Mutating a nanobody against an IS3/IS911 family transposase

The target was a transposase IS3/IS911 family protein from Pseudomonadota: MTKQRRTFTPEFKREAACLVLDQGYSHAEAARSLGLVESALRRWVNQLQQERGGITPASKALTIVSREVV

The starting nanobody, numbered sequentially like the target, was: QLQLVESGGGLVQAGGSLRLSCTASGRALIMGWFRQGPGKEREFVARIFRGGAITYYADSVKGRFTISRDNAKNTLYLQMNSLKSEDTAVYYCAADKYLTPFDDPDGYSWGKGTRVTVSS

Co-folded model of the target and the binder:
């Protein structure tokens, strides 16, 4: 298994969350394939959903989703 | 299955640079590079997801190799800098249309490979 130890950019988090939200993969499938802890991915998915629904997350500066994709 | 065609291999001196390309016959969610050196098993080098923000590298190439892709051209690249004799191998392009775990290669399409030789 490839070790994934790096700072996650907002773009990385968004792309990972989009596997679940836009491409229909389960949290478990996507986390396993990305080498991520499932709870971290679930948090990013929830954050992206909130941003798409118009709710600004507490850590607003770290995600480009609030500005572009929708 | 996707058809994959690698190019850009060749002979290069240690410390030099080389850029590999791989053109796919269609869209792929995941693209990556593997390599097989003389007398060695095939090993992972790097992979990249469609959006370009999810990348993975083998420890042996981190900081020296950069994976990238151009989705408009269905083309994968590997920029190889600071090459070492240990980087001598046949480099294979791999791709999957779906989210297949990297330890399950049955879902991946593979190219025929391009040879890289790093001389001292």
């Amino acid at each position: 298994m490839t070790k994934q130890r790096r700072t996650f950019t907002p773009e990385f988090k968004r792309e990972a969350a989009c596997l679940v939200l836009d491409q229909g993969y389960s949290h478990a499938e996507a986390a396993r394939s990305l080498g991520l802890v499932e709870s971290a991915l679930r948090r990013w998915v929830n954050q992206l959903q909130q941003e798409r629904g118009g709710i600004t997350p507490a850590s607003k500066a770290l995600t480009i989703v609030s500005r572009e994709v929708v | 299955q996707l058809q994959l065609v690698e190019s850009g291999g060749g002979l290069v001196q240690a410390g030099g640079s080389l850029r590999l390309s791989c053109t796919a016959s269609g869209r792929a969610l995941i693209m990556g590079w593997f390599r097989q050196g003389p007398g060695k098993e095939r090993e992972f080098v790097a992979r990249i997801f469609r959006g370009g923000a999810i990348t993975y590298y083998a420890d042996s190439v981190k900081g020296r190799f950069t994976i990238s892709r151009d989705n408009a051209k269905n083309t994968l690249y590997l920029q190889m800098n600071s090459l070492k004799s240990e980087d001598t191998a046949v480099y294979y392009c791999a791709a999957d249309k779906y989210l297949t775990p990297f330890d399950d290669p049955d879902g991946y399409s593979w190219g025929k490979g391009t040879r890289v030789t790093v001389s001292s």

Every structure and outcome below was computed from predicted models of the interface, not measured.

The first variant changed the binder's Phe49 to Gly and Ala53 to Ser. Phe49 had rested against target Leu19 and Leu34, while Ala53 touched target Glu11 and hydrogen-bonded through its backbone to Glu15. The predicted effect on binding was unfavorable, and the starting design remained the parent. No reliable pose emerged, perhaps because glycine left the leucines uncovered, though either mutation could have been responsible.

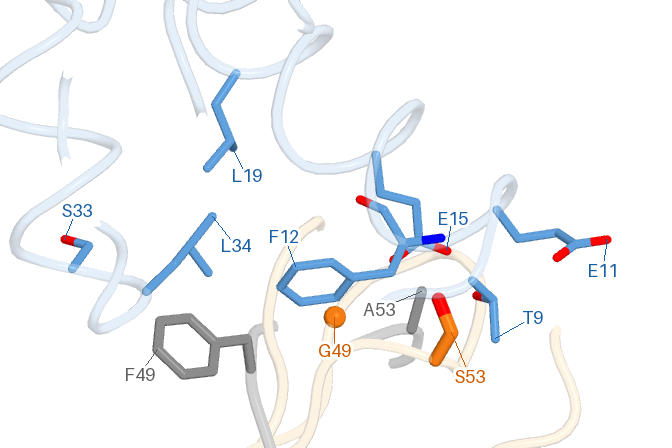
Phe49 to Gly and Ala53 to Ser near target Glu11, Glu15, Leu19 and Leu34, with old side chains gray, new ones orange and target residues blue. These views use one predicted model apiece and draw its polar contacts as dashes; the text follows the consensus of the predictions, so the two can differ.

Pro101 to Leu altered a binder residue that grazed target Arg32 and Ser33. In the model, this left the nanobody worse at binding. Its placement became uncertain, possibly because proline's rigidity had helped shape the loop.

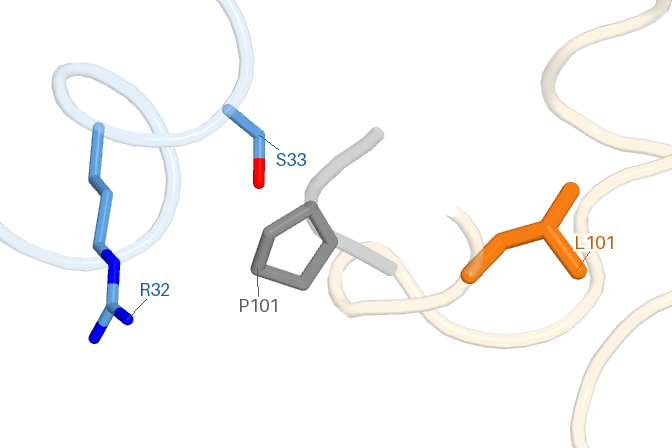
Pro101 to Leu, overlaid on the parent's pose, near target Arg32 and Ser33.

Thr100 to Arg lengthened a binder side chain that only brushed target Ser33. This variant was expected to attach more firmly and became the parent. Arginine also just brushed Ser33, while binder Arg47 lost its hydrogen bond to that residue's backbone and binder Leu99 lost contact with target Leu19. These contacts did not explain the gain.

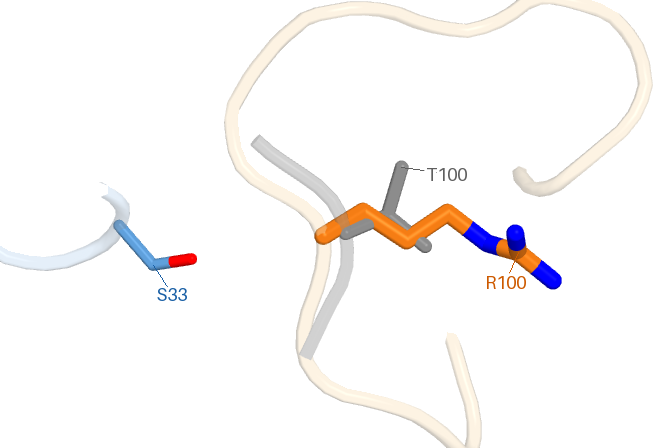
Thr100 to Arg beside target Ser33.

Next came Leu99 to Asp. This binder leucine had nestled among target Tyr25, Ala30 and Ser33, its backbone hydrogen-bonded to Tyr25. The computed effect was strongly unfavorable, with no dependable pose. A charged group was probably costly to bury against this largely nonpolar patch.

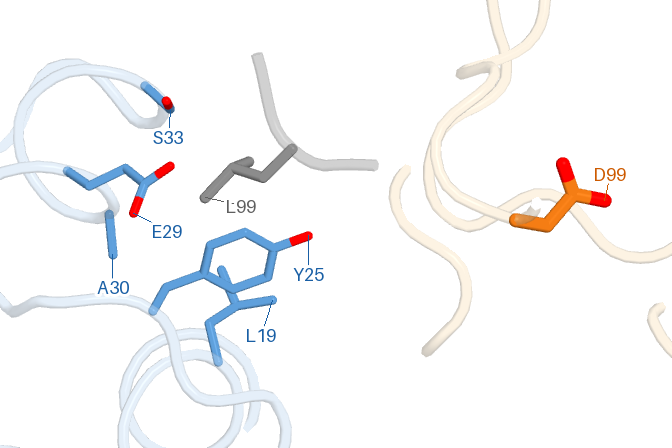
Leu99 to Asp, overlaid on the parent's pose, near target Tyr25, Ala30 and Ser33.

Leu29 to Tyr enlarged a binder residue lying against target Leu19 and Tyr25. The modelled nanobody appeared far worse at binding and could not be placed with confidence. The larger, more polar ring may not have fitted where leucine had.

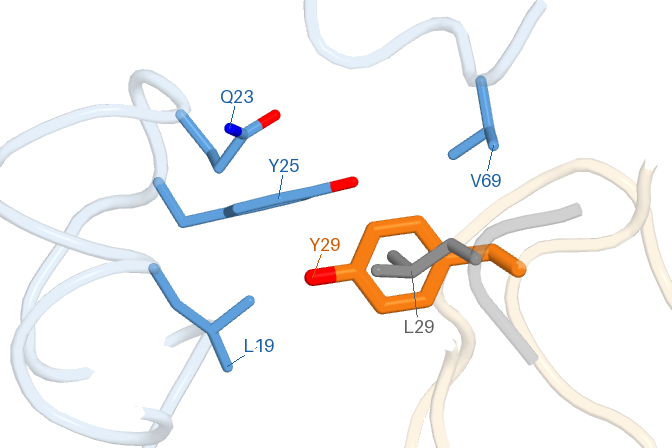
Leu29 to Tyr near target Leu19, Gln23 and Tyr25.

Gly51 to Arg added a side chain where the binder's backbone hydrogen-bonded to target Glu15. Attachment was predicted to be much weaker, and the pose was unresolved. Although arginine can pair with glutamate, this spot may have needed glycine's small size or backbone freedom.

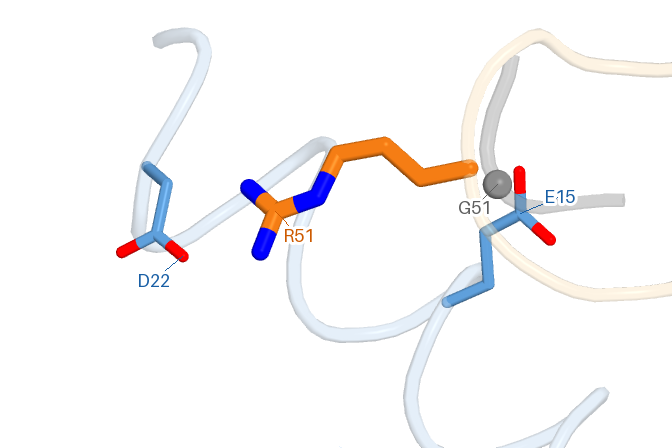
Gly51 to Arg, overlaid on the parent's pose, near target Glu15 and Asp22.

Ile54 to Phe was paired with Pro101 to Gly. Binder Ile54 had sat against target Phe12, Glu15, Ala16 and Leu34, with a backbone hydrogen bond to Glu15, while Pro101 skimmed target Arg32 and Ser33. The predicted effect was very unfavorable, leaving no trustworthy pose. Crowding by the ring, a loosened loop or both could have been the cause.

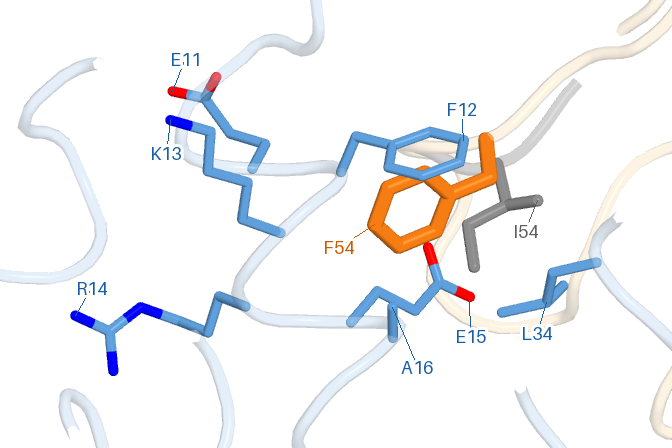
Ile54 to Phe, overlaid on the parent's pose, near target Phe12, Glu15, Ala16 and Leu34.

Another variant combined Phe49 to Leu with Tyr98 to Arg. In the parent, Phe49 leaned on target Leu34 and Tyr98 scarcely reached target Tyr25. The pair improved modelled binding, and both were carried forward. Leu49 lightly touched target Glu15, Leu19 and Leu34, Arg98 stayed at the edge of Tyr25, and binder Arg47 regained its bond to the backbone of target Ser33. Leucine may have let the surfaces settle together, but this variant alone could not assign credit.

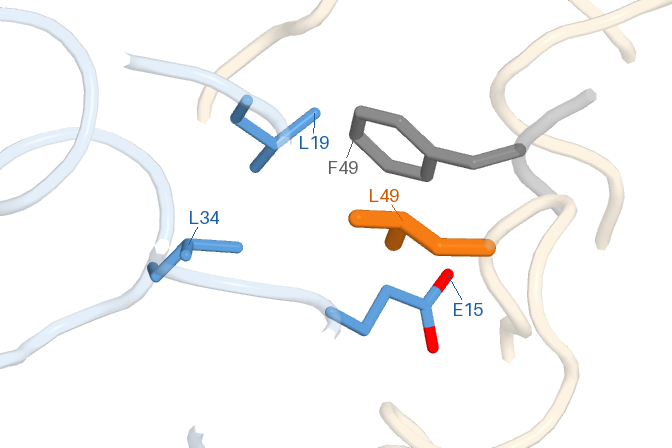
Phe49 to Leu near target Glu15, Leu19 and Leu34.

Leu99 to Thr shortened the binder residue that met target Tyr25, Ala30 and Ser33. The nanobody was expected to hold far less firmly, and no clear pose was found. Threonine was probably too small and polar to cover the patch.

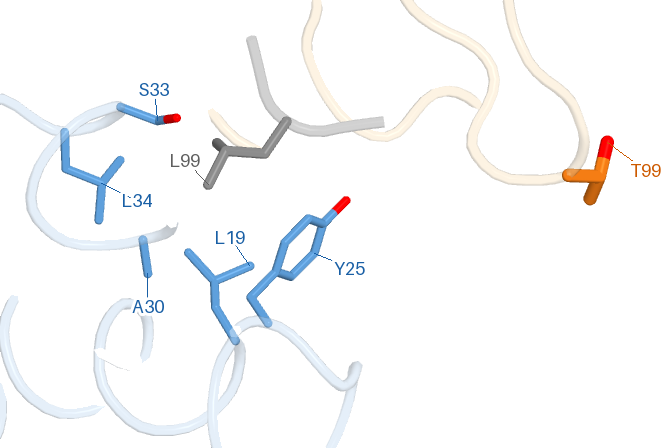
Leu99 to Thr, overlaid on the parent's pose, near target Tyr25, Ala30 and Ser33.

Leu99 to Trp put a large ring in place of the same leucine, against target Tyr25, Ala30 and Ser33. The computed effect on binding was strongly unfavorable. Tryptophan kept those contacts and reached target Leu19 and Leu34, but the pose shifted. Binder Leu29 and Arg98 gained contacts with target Gln23, as did binder Leu49 with Leu19, while binder Arg47 and Tyr56 lost their hydrogen bonds to the target backbone at Ser33 and Leu34. The added contacts apparently did not repay the displacement.

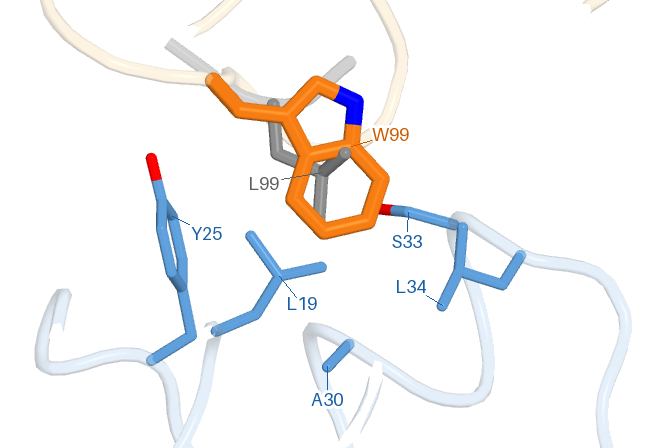
Leu99 to Trp among target Leu19, Tyr25, Ala30, Ser33 and Leu34.

Ile54 to Met and Leu99 to Asp together changed the binder residues covering target Phe12 and Ala16, and Tyr25 and Ala30, respectively. In the model, binding was far worse, with no settled placement. Asp99 had been very damaging alone, so this said little about methionine.

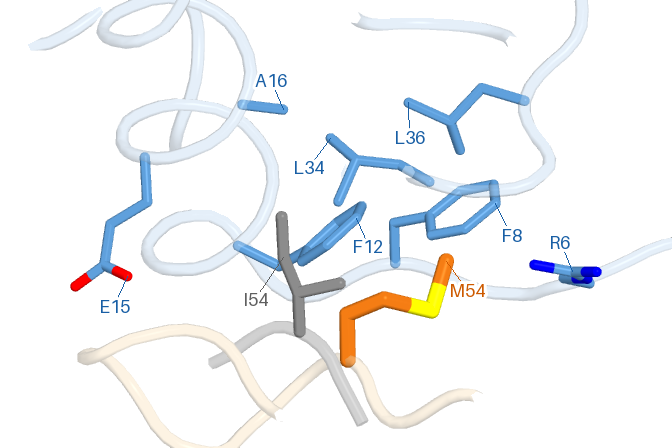
Ile54 to Met near target Phe12, Glu15, Ala16 and Leu34.

Pro105 to Ile changed a binder residue with no consistent target contact. The variant was predicted to attach more firmly and became the parent. Isoleucine made no lasting contact either, but binder Pro101 now pressed against target Ser33, suggesting an indirect adjustment of the loop.

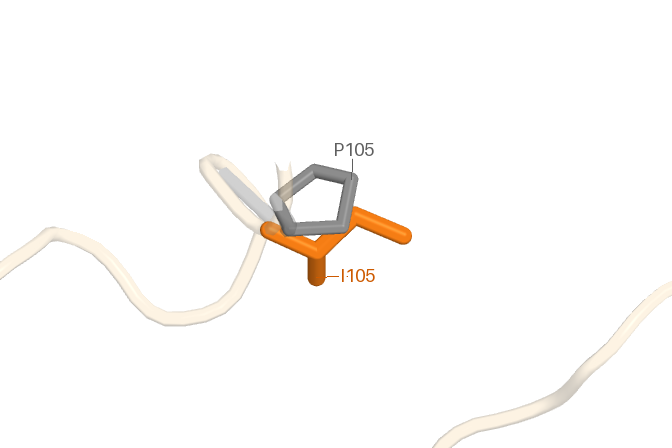
Pro105 to Ile, with no target residue close enough to show.

Phe102 to Val trimmed a binder side chain that grazed target Ser33. The predicted effect was about neutral, so the parent was kept. Valine had no steady contact with the target, suggesting that the ring had contributed little.

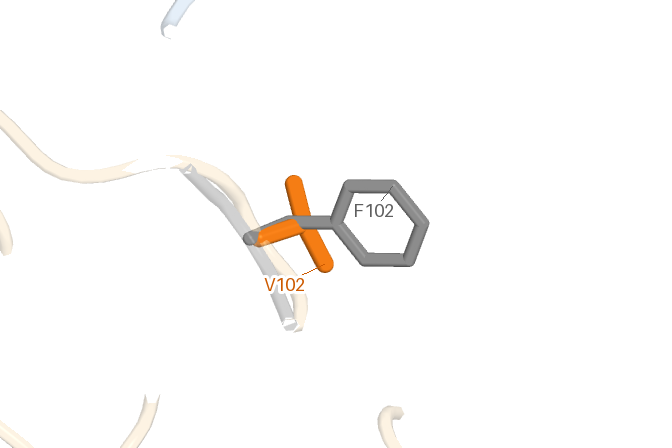
Phe102 to Val, with no target residue close enough to show.

Tyr56 to Gln replaced a binder residue that lay against target Leu34 and hydrogen-bonded to its backbone. Modelled binding appeared hardly better or worse, and tyrosine stayed. Glutamine lost the packing but kept the hydrogen bond, which may have been the more useful interaction.

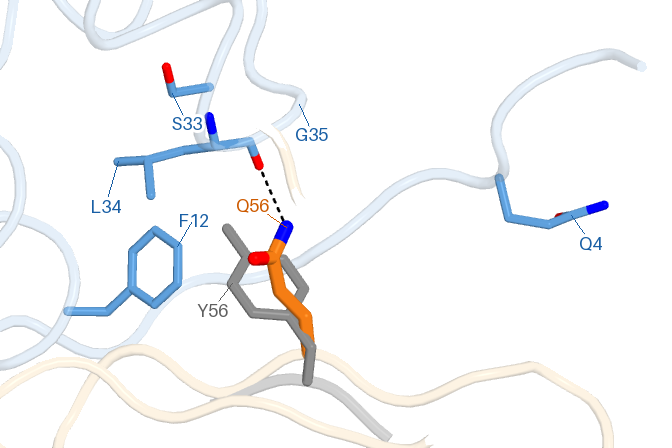
Tyr56 to Gln near target Ser33, Leu34 and Gly35.

Arg98 to Leu removed a binder charge at the fringe of target Tyr25. The nanobody was expected to hold about as firmly, and the parent was unchanged. Leucine made the same glancing contact, so the charge seemed unimportant.

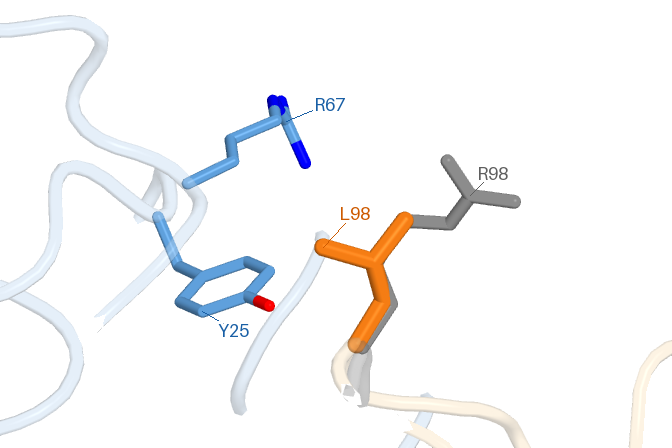
Arg98 to Leu, with the parent overlaid on the new pose, near target Tyr25 and Arg67.

Ala53 to Ser was then combined with Arg100 to Gly. Binder Ala53 had contacted target Glu11 and Glu15, and Arg100 had brushed target Ser33. The computed effect was very unfavorable, without a reliable pose. Added polarity at 53 or a floppier loop at 100 might explain it, but neither mutation was tested alone.

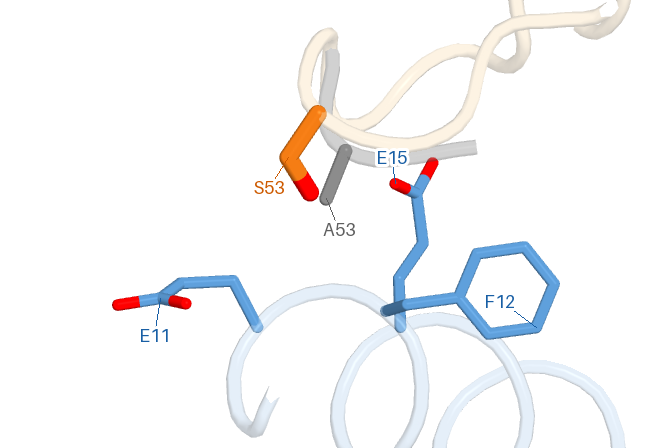
Ala53 to Ser, overlaid on the parent's pose, near target Glu11, Phe12 and Glu15.

Leu49 to Phe restored the binder's original residue where leucine lightly touched target Glu15, Leu19 and Leu34. In the model, this worsened binding. The ring rested on Leu34, but binder Leu29 and Pro101 lost their packing against target Tyr25 and Ser33, respectively. This reversal isolated position 49 and suggested that the smaller leucine let other residues sit closer.

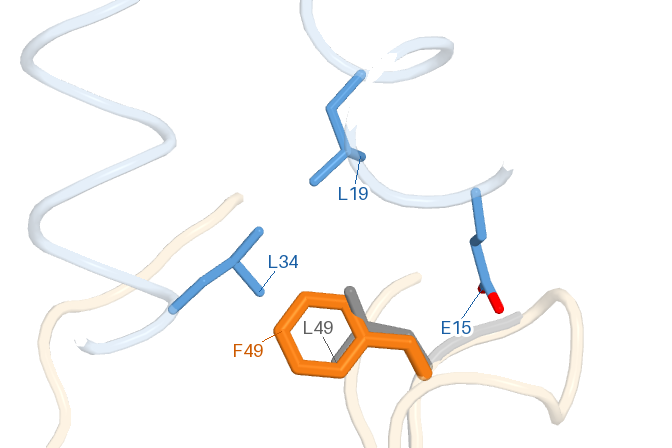
Leu49 to Phe near target Glu15, Leu19 and Leu34.

Ile54 to Met was made alone, at the binder's contact with target Phe12, Glu15, Ala16 and Leu34. Predicted attachment was much weaker. Methionine kept all those contacts, and binder Leu99 even gained one with Leu34, so the contacts did not explain the loss. Isoleucine's stiffer, branched shape may have mattered.

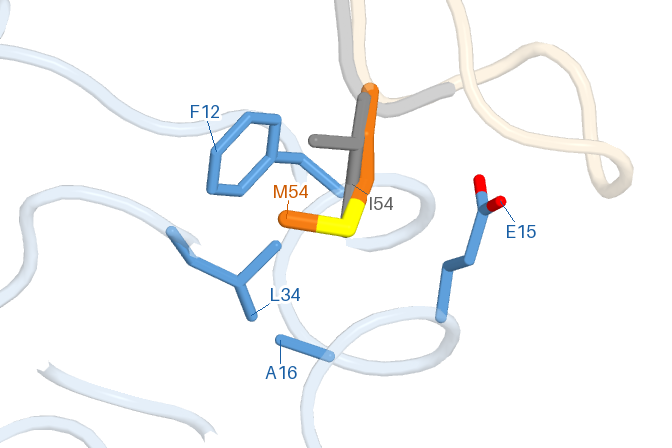
Ile54 to Met among target Phe12, Glu15, Ala16 and Leu34.

The best design carried Phe49 to Leu, Tyr98 to Arg, Thr100 to Arg and Pro105 to Ile. It was predicted to bind far better than the starting nanobody, with moderate confidence in its modelled interface.

Its sequence was: QLQLVESGGGLVQAGGSLRLSCTASGRALIMGWFRQGPGKEREFVARILRGGAITYYADSVKGRFTISRDNAKNTLYLQMNSLKSEDTAVYYCAADKRLRPFDDIDGYSWGKGTRVTVSS

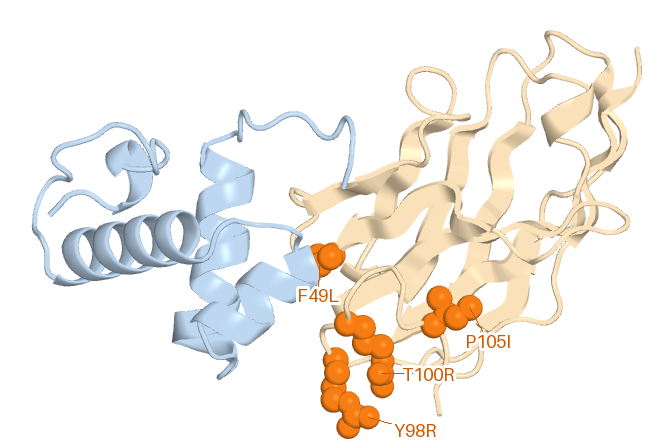
The final complex, with the target pale blue, the binder pale orange and the mutated side chains as orange spheres.

For this target, the predictions favored medium-sized, branched nonpolar side chains on the binder: Ile54 against target Phe12, Ala16 and Leu34, Leu99 against target Leu19, Tyr25, Ala30 and Ser33, and Leu29 against target Leu19 and Tyr25. Around them, the binder's backbone from Gly51 to Ile54 hydrogen-bonded to target Glu15, while binder Arg47, Tyr56 and Arg50 bonded to the target's Ser33 backbone, Leu34 backbone and Gln23, respectively.

At the binder's margins, the predictions preferred Leu49, Arg100, Pro101 and Ile105, and tolerated the substitutions tried at 56, 98 and 102. They argued against arginine at 51, methionine at 54, polar residues at 99, and aromatic rings at 29, 49 or 99, even when a larger side chain touched more of the target.